# Questions at an Interface: Designing a Minibinder Against a Reductase

The target is a reductase from Lentilactobacillus senioris, and the chain used here may be only one domain of it. The binder is a 72-residue minibinder whose two helices face the target.

Target sequence: MLYQYRKDYEKVTMGLLSLIDSLDNMDLVEQQLNWYVENDDHHLWLYRDPNNNWTGLVGTEERQGQLLIHQIICTPGEHKQNTYNQMLNELNEAYPKLKIVASLANRRICLEWENQLRE

Starting binder sequence: DKSARARKKRKKIILKLLEIYYDIIYEAKLRLYRKAEEDDDDDDSTISSSFYIAIKKAQFELDWLYNDIENQ

In silico complex, binder last:
């Protein structure tokens, strides 16, 4: 289940952000988190799995009716695309007036999610 | 057909921008390696942070450029 970022989630959020390869120290992680918090058009959501573990994060930016996925990550494990699909389903429900669009880095994750919607 | 041509032109632009982006990351990595060797000190994380954040911000703007090209 997705939860919108709150200050209470700061430690777990920084842990999930640190899974992103380009954020390889805590100063980078903190600055990335601040980027999401500093603007109302930036949206950061955490994913909690059915076992109550924090296993995913999706970071987005809203422009002109579009919600662009800048970062989507989940913890190592089996069936990562199932987790991404669930995260994107819930994100789409949270922003019913916005169209989710992919970045280059995330295009395959988002394409597989879109294909799942047609099934 | 006109729309197939436009898609091919957009892909060319995206690949060019990706090459520029990778070149920026490669140069930043080389500077980090050179700095670590010279100082023999591990307090170069601040310089690393500045370069990575600038690159990340540029990547986020390139994300929008990629999307704009793909949706036109």
């Amino acid at each position: 289940m997705l939860y919108q970022y709150r200050k209470d989630y700061e430690k777990v959020t920084m842990g999930l952000l640190s899974l992103i390869d380009s954020l390889d120290n805590m100063d980078l992680v903190e600055q990335q988190l601040n980027w999401y918090v500093e603007n109302d058009d930036h949206h950061l959501w955490l994913y909690r799995d059915p076992n109550n573990n924090w296993t995913g994060l999706v970071g987005t930016e809203e422009r002109q009716g579009q919600l662009l996925i800048h970062q989507i990550i989940c913890t190592p494990g089996e069936h990562k695309q199932n987790t991404y699909n669930q995260m994107l389903n819930e994100l789409n429900e949270a922003y019913p007036k916005l169209k989710i669009v992919a970045s280059l880095a995330n295009r395959r994750i988002c394409l597989e999610w879109e294909n799942q919607l047609r099934e | 057909d006109k729309s197939a041509r436009a898609r091919k032109k957009r892909k060319k632009i995206i690949l060019k921008l990706l090459e520029i982006y990778y070149d920026i990351i490669y140069e930043a990595k080389l500077r980090l390696y050179r700095k670590a060797e010279e100082d023999d000190d591990d307090d170069d994380s601040t310089i690393s942070s500045s370069f990575y954040i600038a690159i990340k911000k540029a990547q986020f703007e390139l994300d929008w450029l990629y999307n704009d090209i793909e949706n036109q």

The site on the target combines a helix surface (L28, Q31, Q32, W35), a strand surface (E61, E62, R63, Q66, L68, H70, Q71, V101) and loops around D21 to N25 and S103 to A105, with R107 on a helix nearby. At the start, the binder's second helix makes all the main contacts. W64 lies over target E61, E62, R63, Q66 and L68, while binder E61 forms a salt bridge with target R63.

No laboratory measurements support the structures or outcomes below; both are computed. Each step is compared with the current lead, which at first is the starting design.

## Step 1: D63→S

Problem: On helix 2, binder D63 packs against target L68, H70 and S103 and hydrogen-bonds to H70. Categorise D63→S: affinity-enhancing, affinity-reducing, or affinity-neutral.

Solution: Affinity-reducing, by a large predicted margin. The model no longer places the binder reliably, so S63 has no dependable contacts to describe. A likely reason is that serine is smaller and lacks aspartate's negative charge. The starting design remains the current lead.

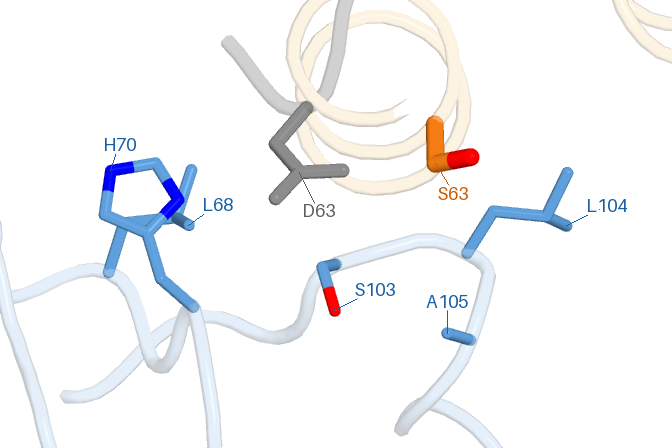
D63→S, with the old side chain in gray, the new one in orange and target residues L68, H70, S103, L104 and A105 in blue; the variant is laid onto the earlier design's pose. Throughout, dashed lines are the polar contacts of just the one model drawn; a bond that most other predictions lack is treated as absent in the text.

## Step 2: F60→W

Problem: Binder F60, on helix 2, sits against target Q32, W35, H70 and Q71. If F60→W were the only difference from the current lead, would binding remain the same?

Solution: Yes, it is predicted to remain about the same. W60 covers the same four target residues, and nearby D63 exchanges its contacts with H70 for a hydrogen bond to the backbone of L104. One large aromatic ring probably does the work of another here. The substitution is not carried forward.

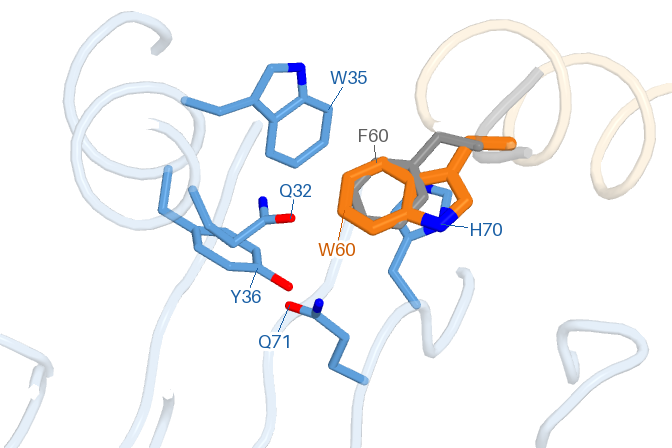
F60→W beside target residues Q32, W35, Y36, H70 and Q71.

## Step 3: I53→L

Problem: Binder I53, on helix 2, packs against target Q31. If we swap in the I53→L variant, does the binder hold onto the target any differently?

Solution: Not really; the prediction is much the same as before. L53 still rests on Q31, although F60 loses Q71 and D63 again turns from H70 to the backbone of L104. Isoleucine and leucine are equally greasy and similar in size, which may be why little changes. The starting design stays the lead.

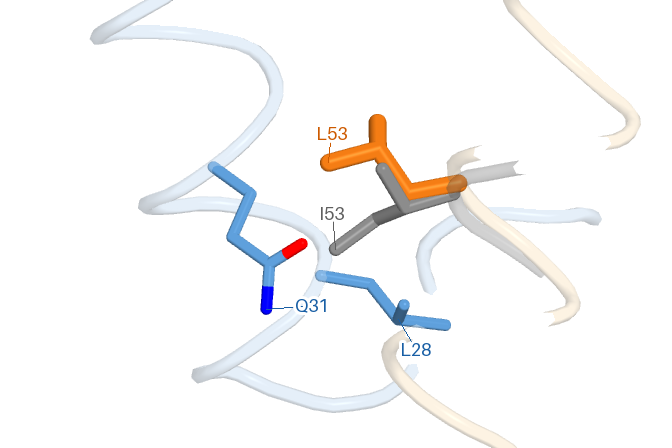
I53→L beside target residues L28 and Q31.

## Step 4: T46→K with L62→I

Problem: Two helix 2 substitutions arrive together. Neither T46 nor L62 has a steady contact with the target. Categorise the pair T46→K and L62→I: affinity-enhancing, affinity-reducing, or affinity-neutral.

Solution: Affinity-enhancing, according to the prediction. K46 still touches nothing on the target, while I62 brushes L104. Elsewhere, Y33 reaches N25 and D63 bonds to the backbone of L104, but F60 gives up Q32 and Q71. The light touch by I62 may help, though this step alone cannot divide the credit. Both substitutions enter the current lead.

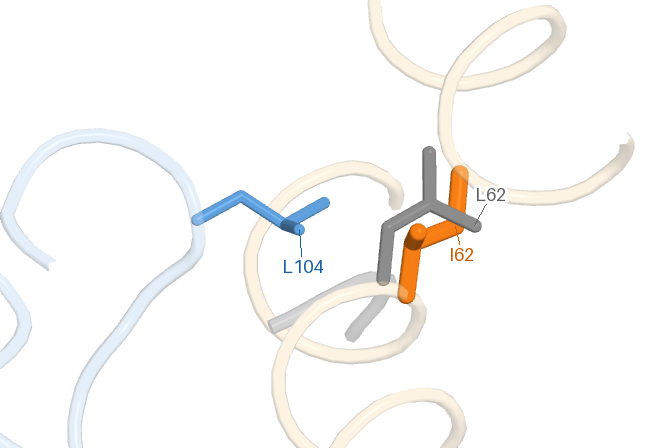
L62→I, one of the two substitutions, beside target residue L104.

## Step 5: K56→L

Problem: Binder K56, on helix 2, hydrogen-bonds to target S22. If K56→L were the only difference from the current lead, would binding remain the same?

Solution: Yes, the model expects about the same binding. L56 cannot make that hydrogen bond and only grazes target L23 and Q32. Perhaps the new greasy contact offsets the lost polar one, or neither counts for much. K56 stays.

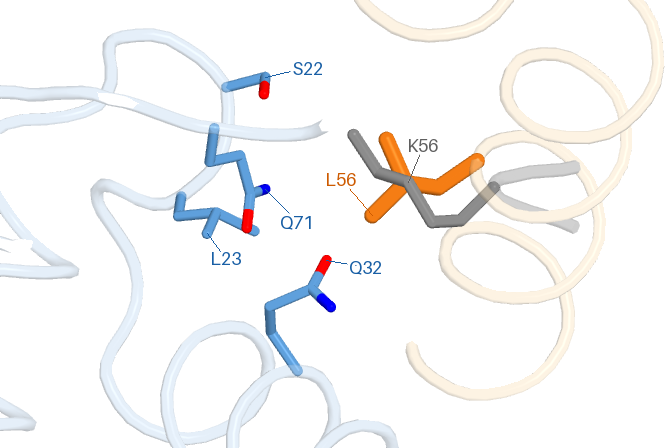
K56→L beside target residues S22, L23, Q32 and Q71.

## Step 6: Y66→E with N67→W

Problem: Near the end of helix 2, binder Y66 packs against target L104, while N67 hydrogen-bonds to Q66 and packs against V101. If we swap in the variant with Y66→E and N67→W, does the binder hold onto the target any differently?

Solution: Yes, it is predicted to lose hold badly, with no trustworthy placement left. Glutamate puts a charge where an aromatic ring met a leucine, and tryptophan is far bulkier than asparagine; either could be at fault. The pair is dropped.

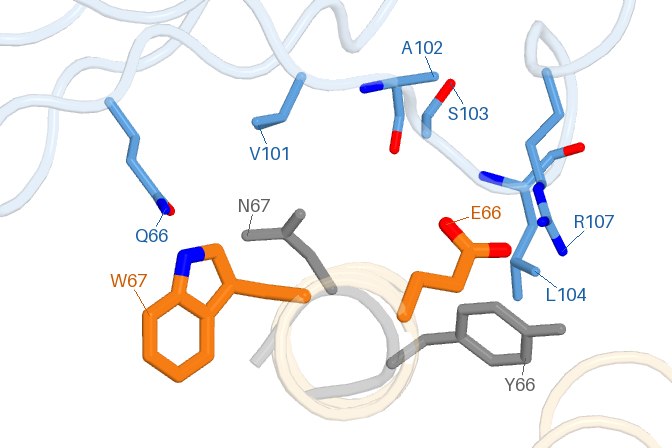
Y66→E and N67→W near target residues Q66, V101, A102, S103, L104 and R107, with the variant laid onto the earlier design's pose.

## Step 7: Y33→L with E37→K

Problem: On helix 1, binder Y33 hydrogen-bonds to the backbone of target D24 and packs against D24, N25 and L28. E37 has no steady contact. Categorise the pair Y33→L and E37→K: affinity-enhancing, affinity-reducing, or affinity-neutral.

Solution: Affinity-neutral, as far as the prediction can tell. L33 packs against S22 instead, and K37 forms a salt bridge with D24, as opposite charges allow. That new attraction may make up for what the tyrosine gave, but the two effects are not separated. The current lead is unchanged.

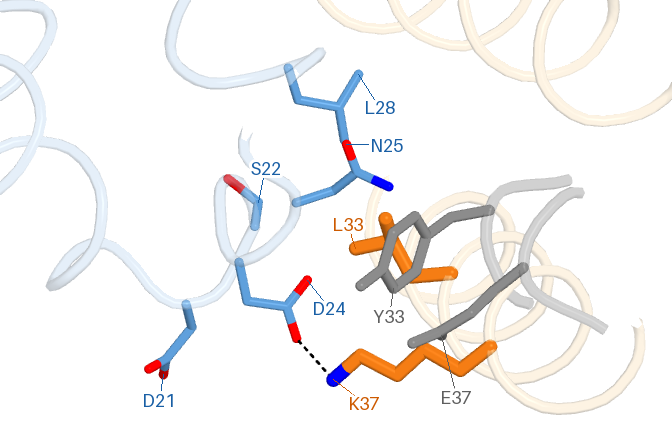
Y33→L and E37→K beside target residues D21, S22, D24, N25 and L28.

## Step 8: A36→L

Problem: Binder A36, on helix 1, has no steady contact with the target. If A36→L were the only difference from the current lead, would binding remain the same?

Solution: Yes, it is predicted to remain about the same. L36 finds no steady contact either, though Y52 now packs against target S22. A larger greasy side chain that meets nothing on the target would be expected to add little. A36 is kept.

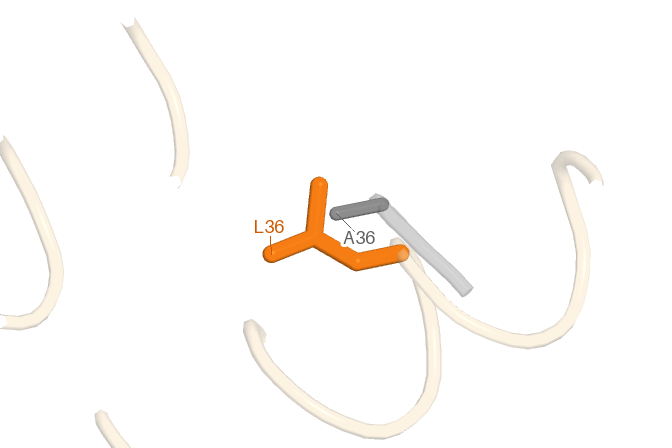
A36→L on helix 1, with no target residue close enough to be drawn.

## Step 9: F60→V

Problem: In the current lead, binder F60 packs against target W35 and H70. If we swap in the F60→V variant, does the binder hold onto the target any differently?

Solution: Not really; predicted binding is about the same. The smaller V60 keeps H70 but loses W35, and I53 lets go of Q31. Together with step 2, this suggests that the spot accepts greasy side chains of quite different sizes. F60 stays in the lead.

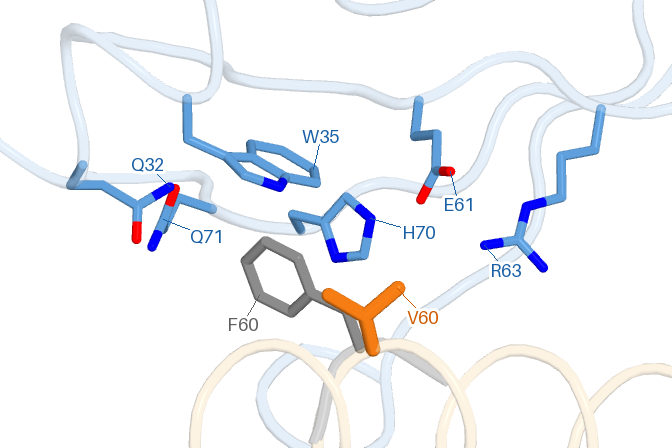
F60→V beside target residues Q32, W35, E61, R63, H70 and Q71.

## Step 10: Y33→L with Y52→I

Problem: Y33→L returns with a new partner. Binder Y33 still contacts target D24, N25 and L28, including the bond to the backbone of D24, and Y52, on helix 2, packs against L28. Categorise the pair Y33→L and Y52→I: affinity-enhancing, affinity-reducing, or affinity-neutral.

Solution: Affinity-enhancing, the model predicts. L33 packs against S22, I52 keeps L28, and K29 gains a hydrogen bond to S22. One cost is that E37 now sits near D24, which carries the same charge. Compact greasy side chains may simply suit this area better than two tyrosines, but the share of each is unresolved. Both substitutions enter the current lead.

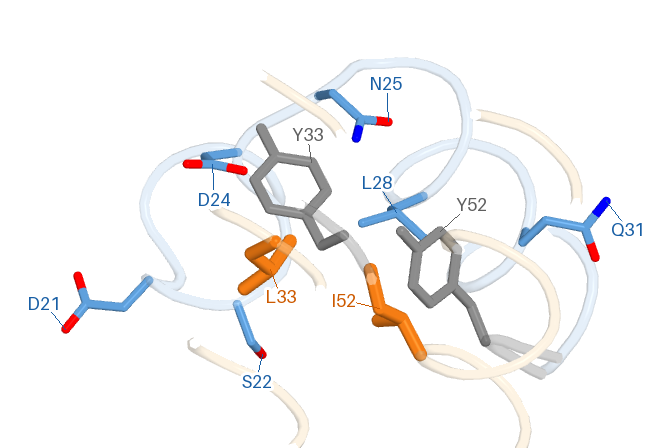
Y33→L and Y52→I beside target residues D21, S22, D24, N25, L28 and Q31.

## Step 11: E37→F with F60→L

Problem: Binder E37 lies close to the like-charged target D24, and F60 packs against W35 and H70. If E37→F and F60→L were the only differences from the current lead, would binding remain the same?

Solution: No, it is predicted to decrease sharply, and the binder's placement becomes unreliable. Since F60→V was tolerated in step 9, suspicion leans towards F37, where a bulky ring replaces a charged side chain, but the pair leaves this unproven. Neither is adopted.

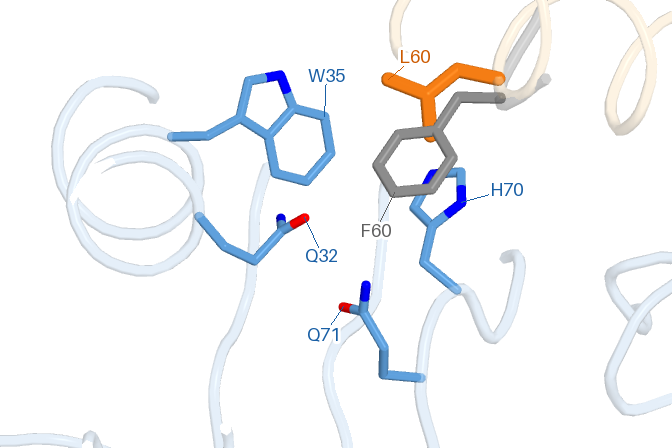
F60→L, one of the two substitutions, beside target residues Q32, W35, H70 and Q71.

## Step 12: F60→K with E70→L

Problem: Binder F60 packs against target W35 and H70, and E70, near the end of helix 2, forms a salt bridge with R107. If we swap in the variant with F60→K and E70→L, does the binder hold onto the target any differently?

Solution: Yes, it loses hold by a wide margin in the prediction, and no reliable interface remains. The pair puts a charge in a greasy contact and removes the acid that pairs with R107. Either loss could matter, and nothing here tells them apart. The current lead stands.

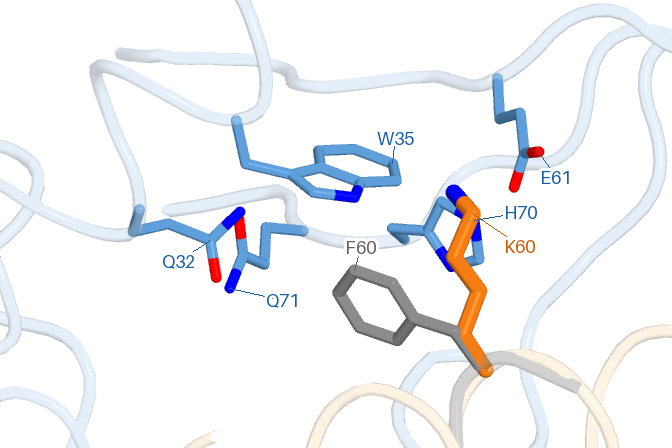
F60→K, one of the two substitutions, near target residues Q32, W35, E61, H70 and Q71, with the variant laid onto the earlier design's pose.

## Step 13: F60→H with W64→F

Problem: Binder F60 meets target W35 and H70. Its neighbour W64 hydrogen-bonds to target E61 and spreads over E61, E62, R63, Q66 and L68. Categorise the pair F60→H and W64→F: affinity-enhancing, affinity-reducing, or affinity-neutral.

Solution: Affinity-reducing, and strongly so by prediction, with the binder no longer placed dependably. Phenylalanine is smaller than tryptophan and cannot hydrogen-bond through its side chain, while histidine is more polar than phenylalanine. The blame stays shared, and neither substitution is kept.

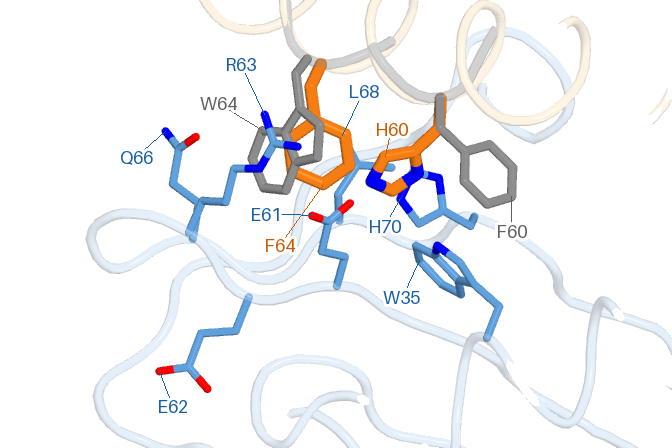
F60→H and W64→F near target residues W35, E61, E62, R63, Q66, L68 and H70, with the variant laid onto the earlier design's pose.

## Step 14: I62→L

Problem: Binder I62, introduced in step 4, lightly touches target L104. If I62→L, a return to the original residue, were the only difference from the current lead, would binding remain the same?

Solution: No, it is predicted to decrease. L62 has no steady contact with the target. The two side chains differ only in their branching, so shape probably matters here. The result also suggests that I62 supplied at least part of the gain in step 4. I62 stays.

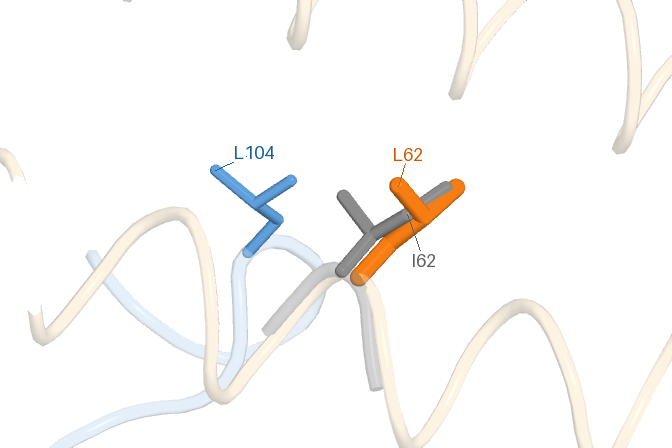
I62→L beside target residue L104.

## Step 15: A6→L

Problem: Binder A6, near the start of helix 1, has no steady contact with the target. If we swap in the A6→L variant, does the binder hold onto the target any differently?

Solution: Not really; the predicted hold is about the same. L6 touches nothing on the target either, so a larger side chain has no evident way to help. A6 is retained.

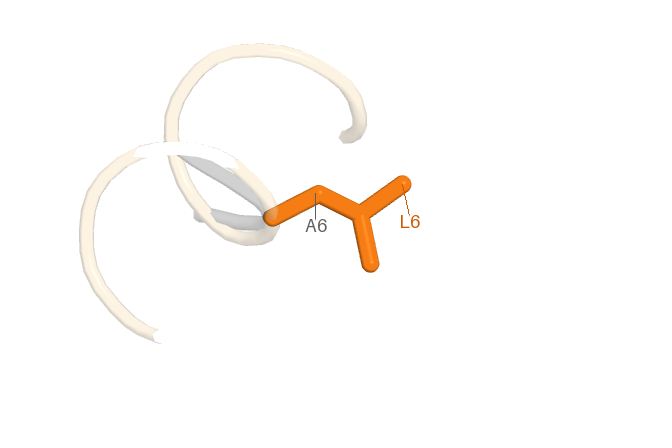
A6→L on helix 1, with no target residue close enough to be drawn.

## Step 16: E37→F with D68→N

Problem: E37→F comes back with a different partner. Binder E37 is near the like-charged target D24, and D68, on helix 2, grazes target Q66. Categorise the pair E37→F and D68→N: affinity-enhancing, affinity-reducing, or affinity-neutral.

Solution: Affinity-reducing, with a large predicted drop and no dependable placement. F37 has now appeared in two failed pairs, which deepens the suspicion that a bulky ring is unwelcome there. Still, D68→N also removes a charge, and neither has been tried alone. The current lead is unchanged.

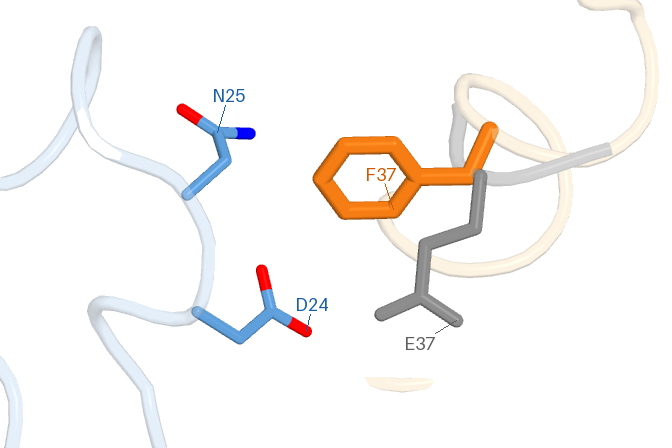
E37→F, one of the two substitutions, beside target residues D24 and N25.

## Step 17: W64→H

Problem: Binder W64 still hydrogen-bonds to target E61 and covers E61, E62, R63, Q66 and L68. If W64→H were the only difference from the current lead, would binding remain the same?

Solution: No, it is predicted to decrease greatly, and the modelled interface cannot be trusted. Histidine is aromatic but much smaller, so it probably cannot cover the same area. Here the substitution stands alone, so the loss belongs to position 64. W64 stays.

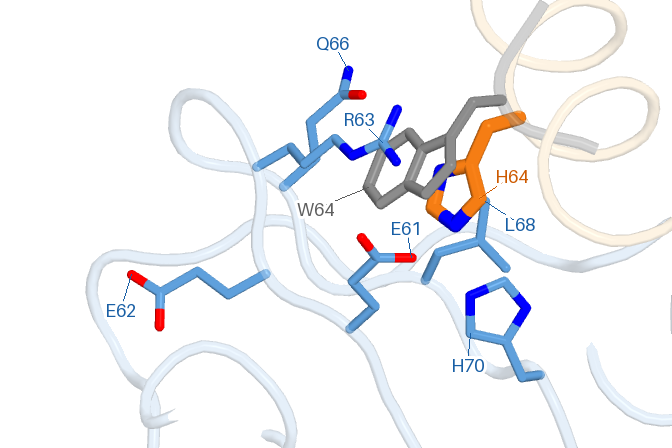
W64→H near target residues E61, E62, R63, Q66, L68 and H70, with the variant laid onto the earlier design's pose.

## Step 18: A36→L

Problem: A36→L, first seen in step 8, is tried again now that L33 and I52 are in place. Binder A36 still has no steady target contact. If we swap in the A36→L variant, does the binder hold onto the target any differently?

Solution: Yes, it is predicted to hold on better. L36 now skims target N25 and L28, K29 exchanges its S22 contacts for a salt bridge with D21, and F60 regains Q71, although L33 loses S22. Replacing the tyrosines may have opened the way for the larger side chain. L36 joins the current lead.

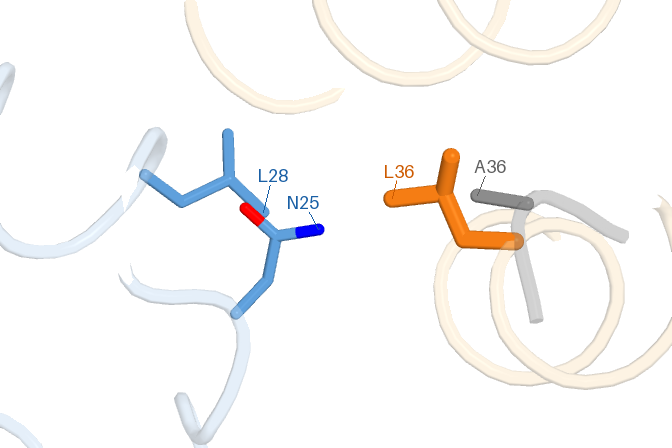
A36→L beside target residues N25 and L28.

## Step 19: I55→L

Problem: Binder I55, on helix 2, has no steady contact with the target. Categorise I55→L: affinity-enhancing, affinity-reducing, or affinity-neutral.

Solution: Affinity-enhancing, by prediction. L55 makes no steady contact itself. Changes appear on helix 1 instead: Y26 hydrogen-bonds to target D21, L30 packs against D21, and K29 returns from D21 to S22, while F60 loses Q71. Any benefit is presumably indirect, and the contacts do not show how it arises. L55 is carried forward.

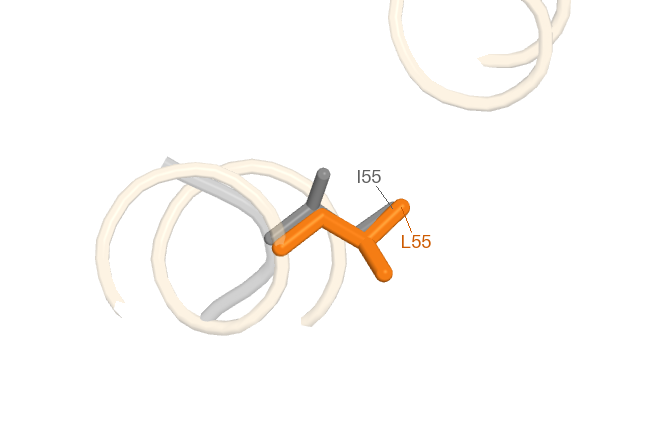
I55→L on helix 2, with no target residue close enough to be drawn.

## The final design

The last lead is the best overall and is predicted to be far better than the start. It carries Y33→L, A36→L, T46→K, Y52→I, I55→L and L62→I.

Final binder sequence: DKSARARKKRKKIILKLLEIYYDIIYEAKLRLLRKLEEDDDDDDSKISSSFIIALKKAQFEIDWLYNDIENQ

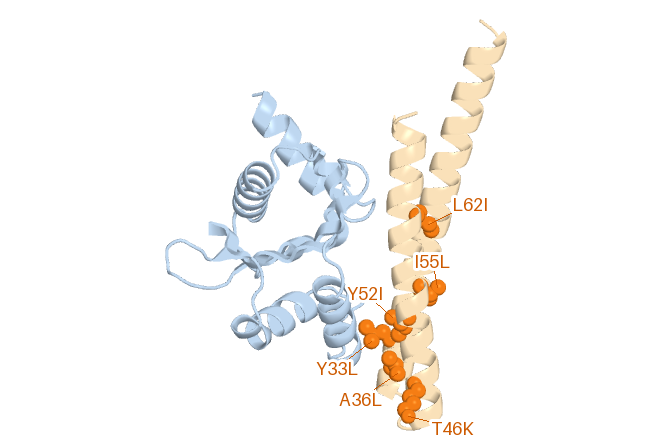
The whole final complex, with the target in pale blue, the binder in pale orange and the side chains that differ from the start as orange spheres.

## What this target wants from a binder

The predictions favor a second helix built around W64 and D63. Position 64 needs a broad aromatic side chain over target E61 to L68: histidine alone fails, and phenylalanine fails in a pair. Position 63 needs its acid, since serine alone fails. Around them, binder E61 and E70 offer negative charge to target R63 and R107, though E70 was only tested alongside another substitution. Y66 and N67 are best left alone, although their failure was a joint one.

Greasy side chains suit the target's helix surface. Position 60 accepts phenylalanine, tryptophan or valine; lysine, histidine and leucine appear there only in failed pairs. Position 53 takes isoleucine or leucine, and position 62 prefers isoleucine to leucine.

On the side facing target D21 to L28, leucine at 33 and isoleucine at 52 are favored as a pair, and leucine at 36 pays off only once they are present. Position 37 remains awkward: glutamate sits near the like-charged D24, lysine brings no clear gain in its pair, and phenylalanine should be avoided on present evidence. Finally, a residue without target contacts can still matter, as position 55 suggests, so a substitution that does nothing in one background may merit another try in a later one.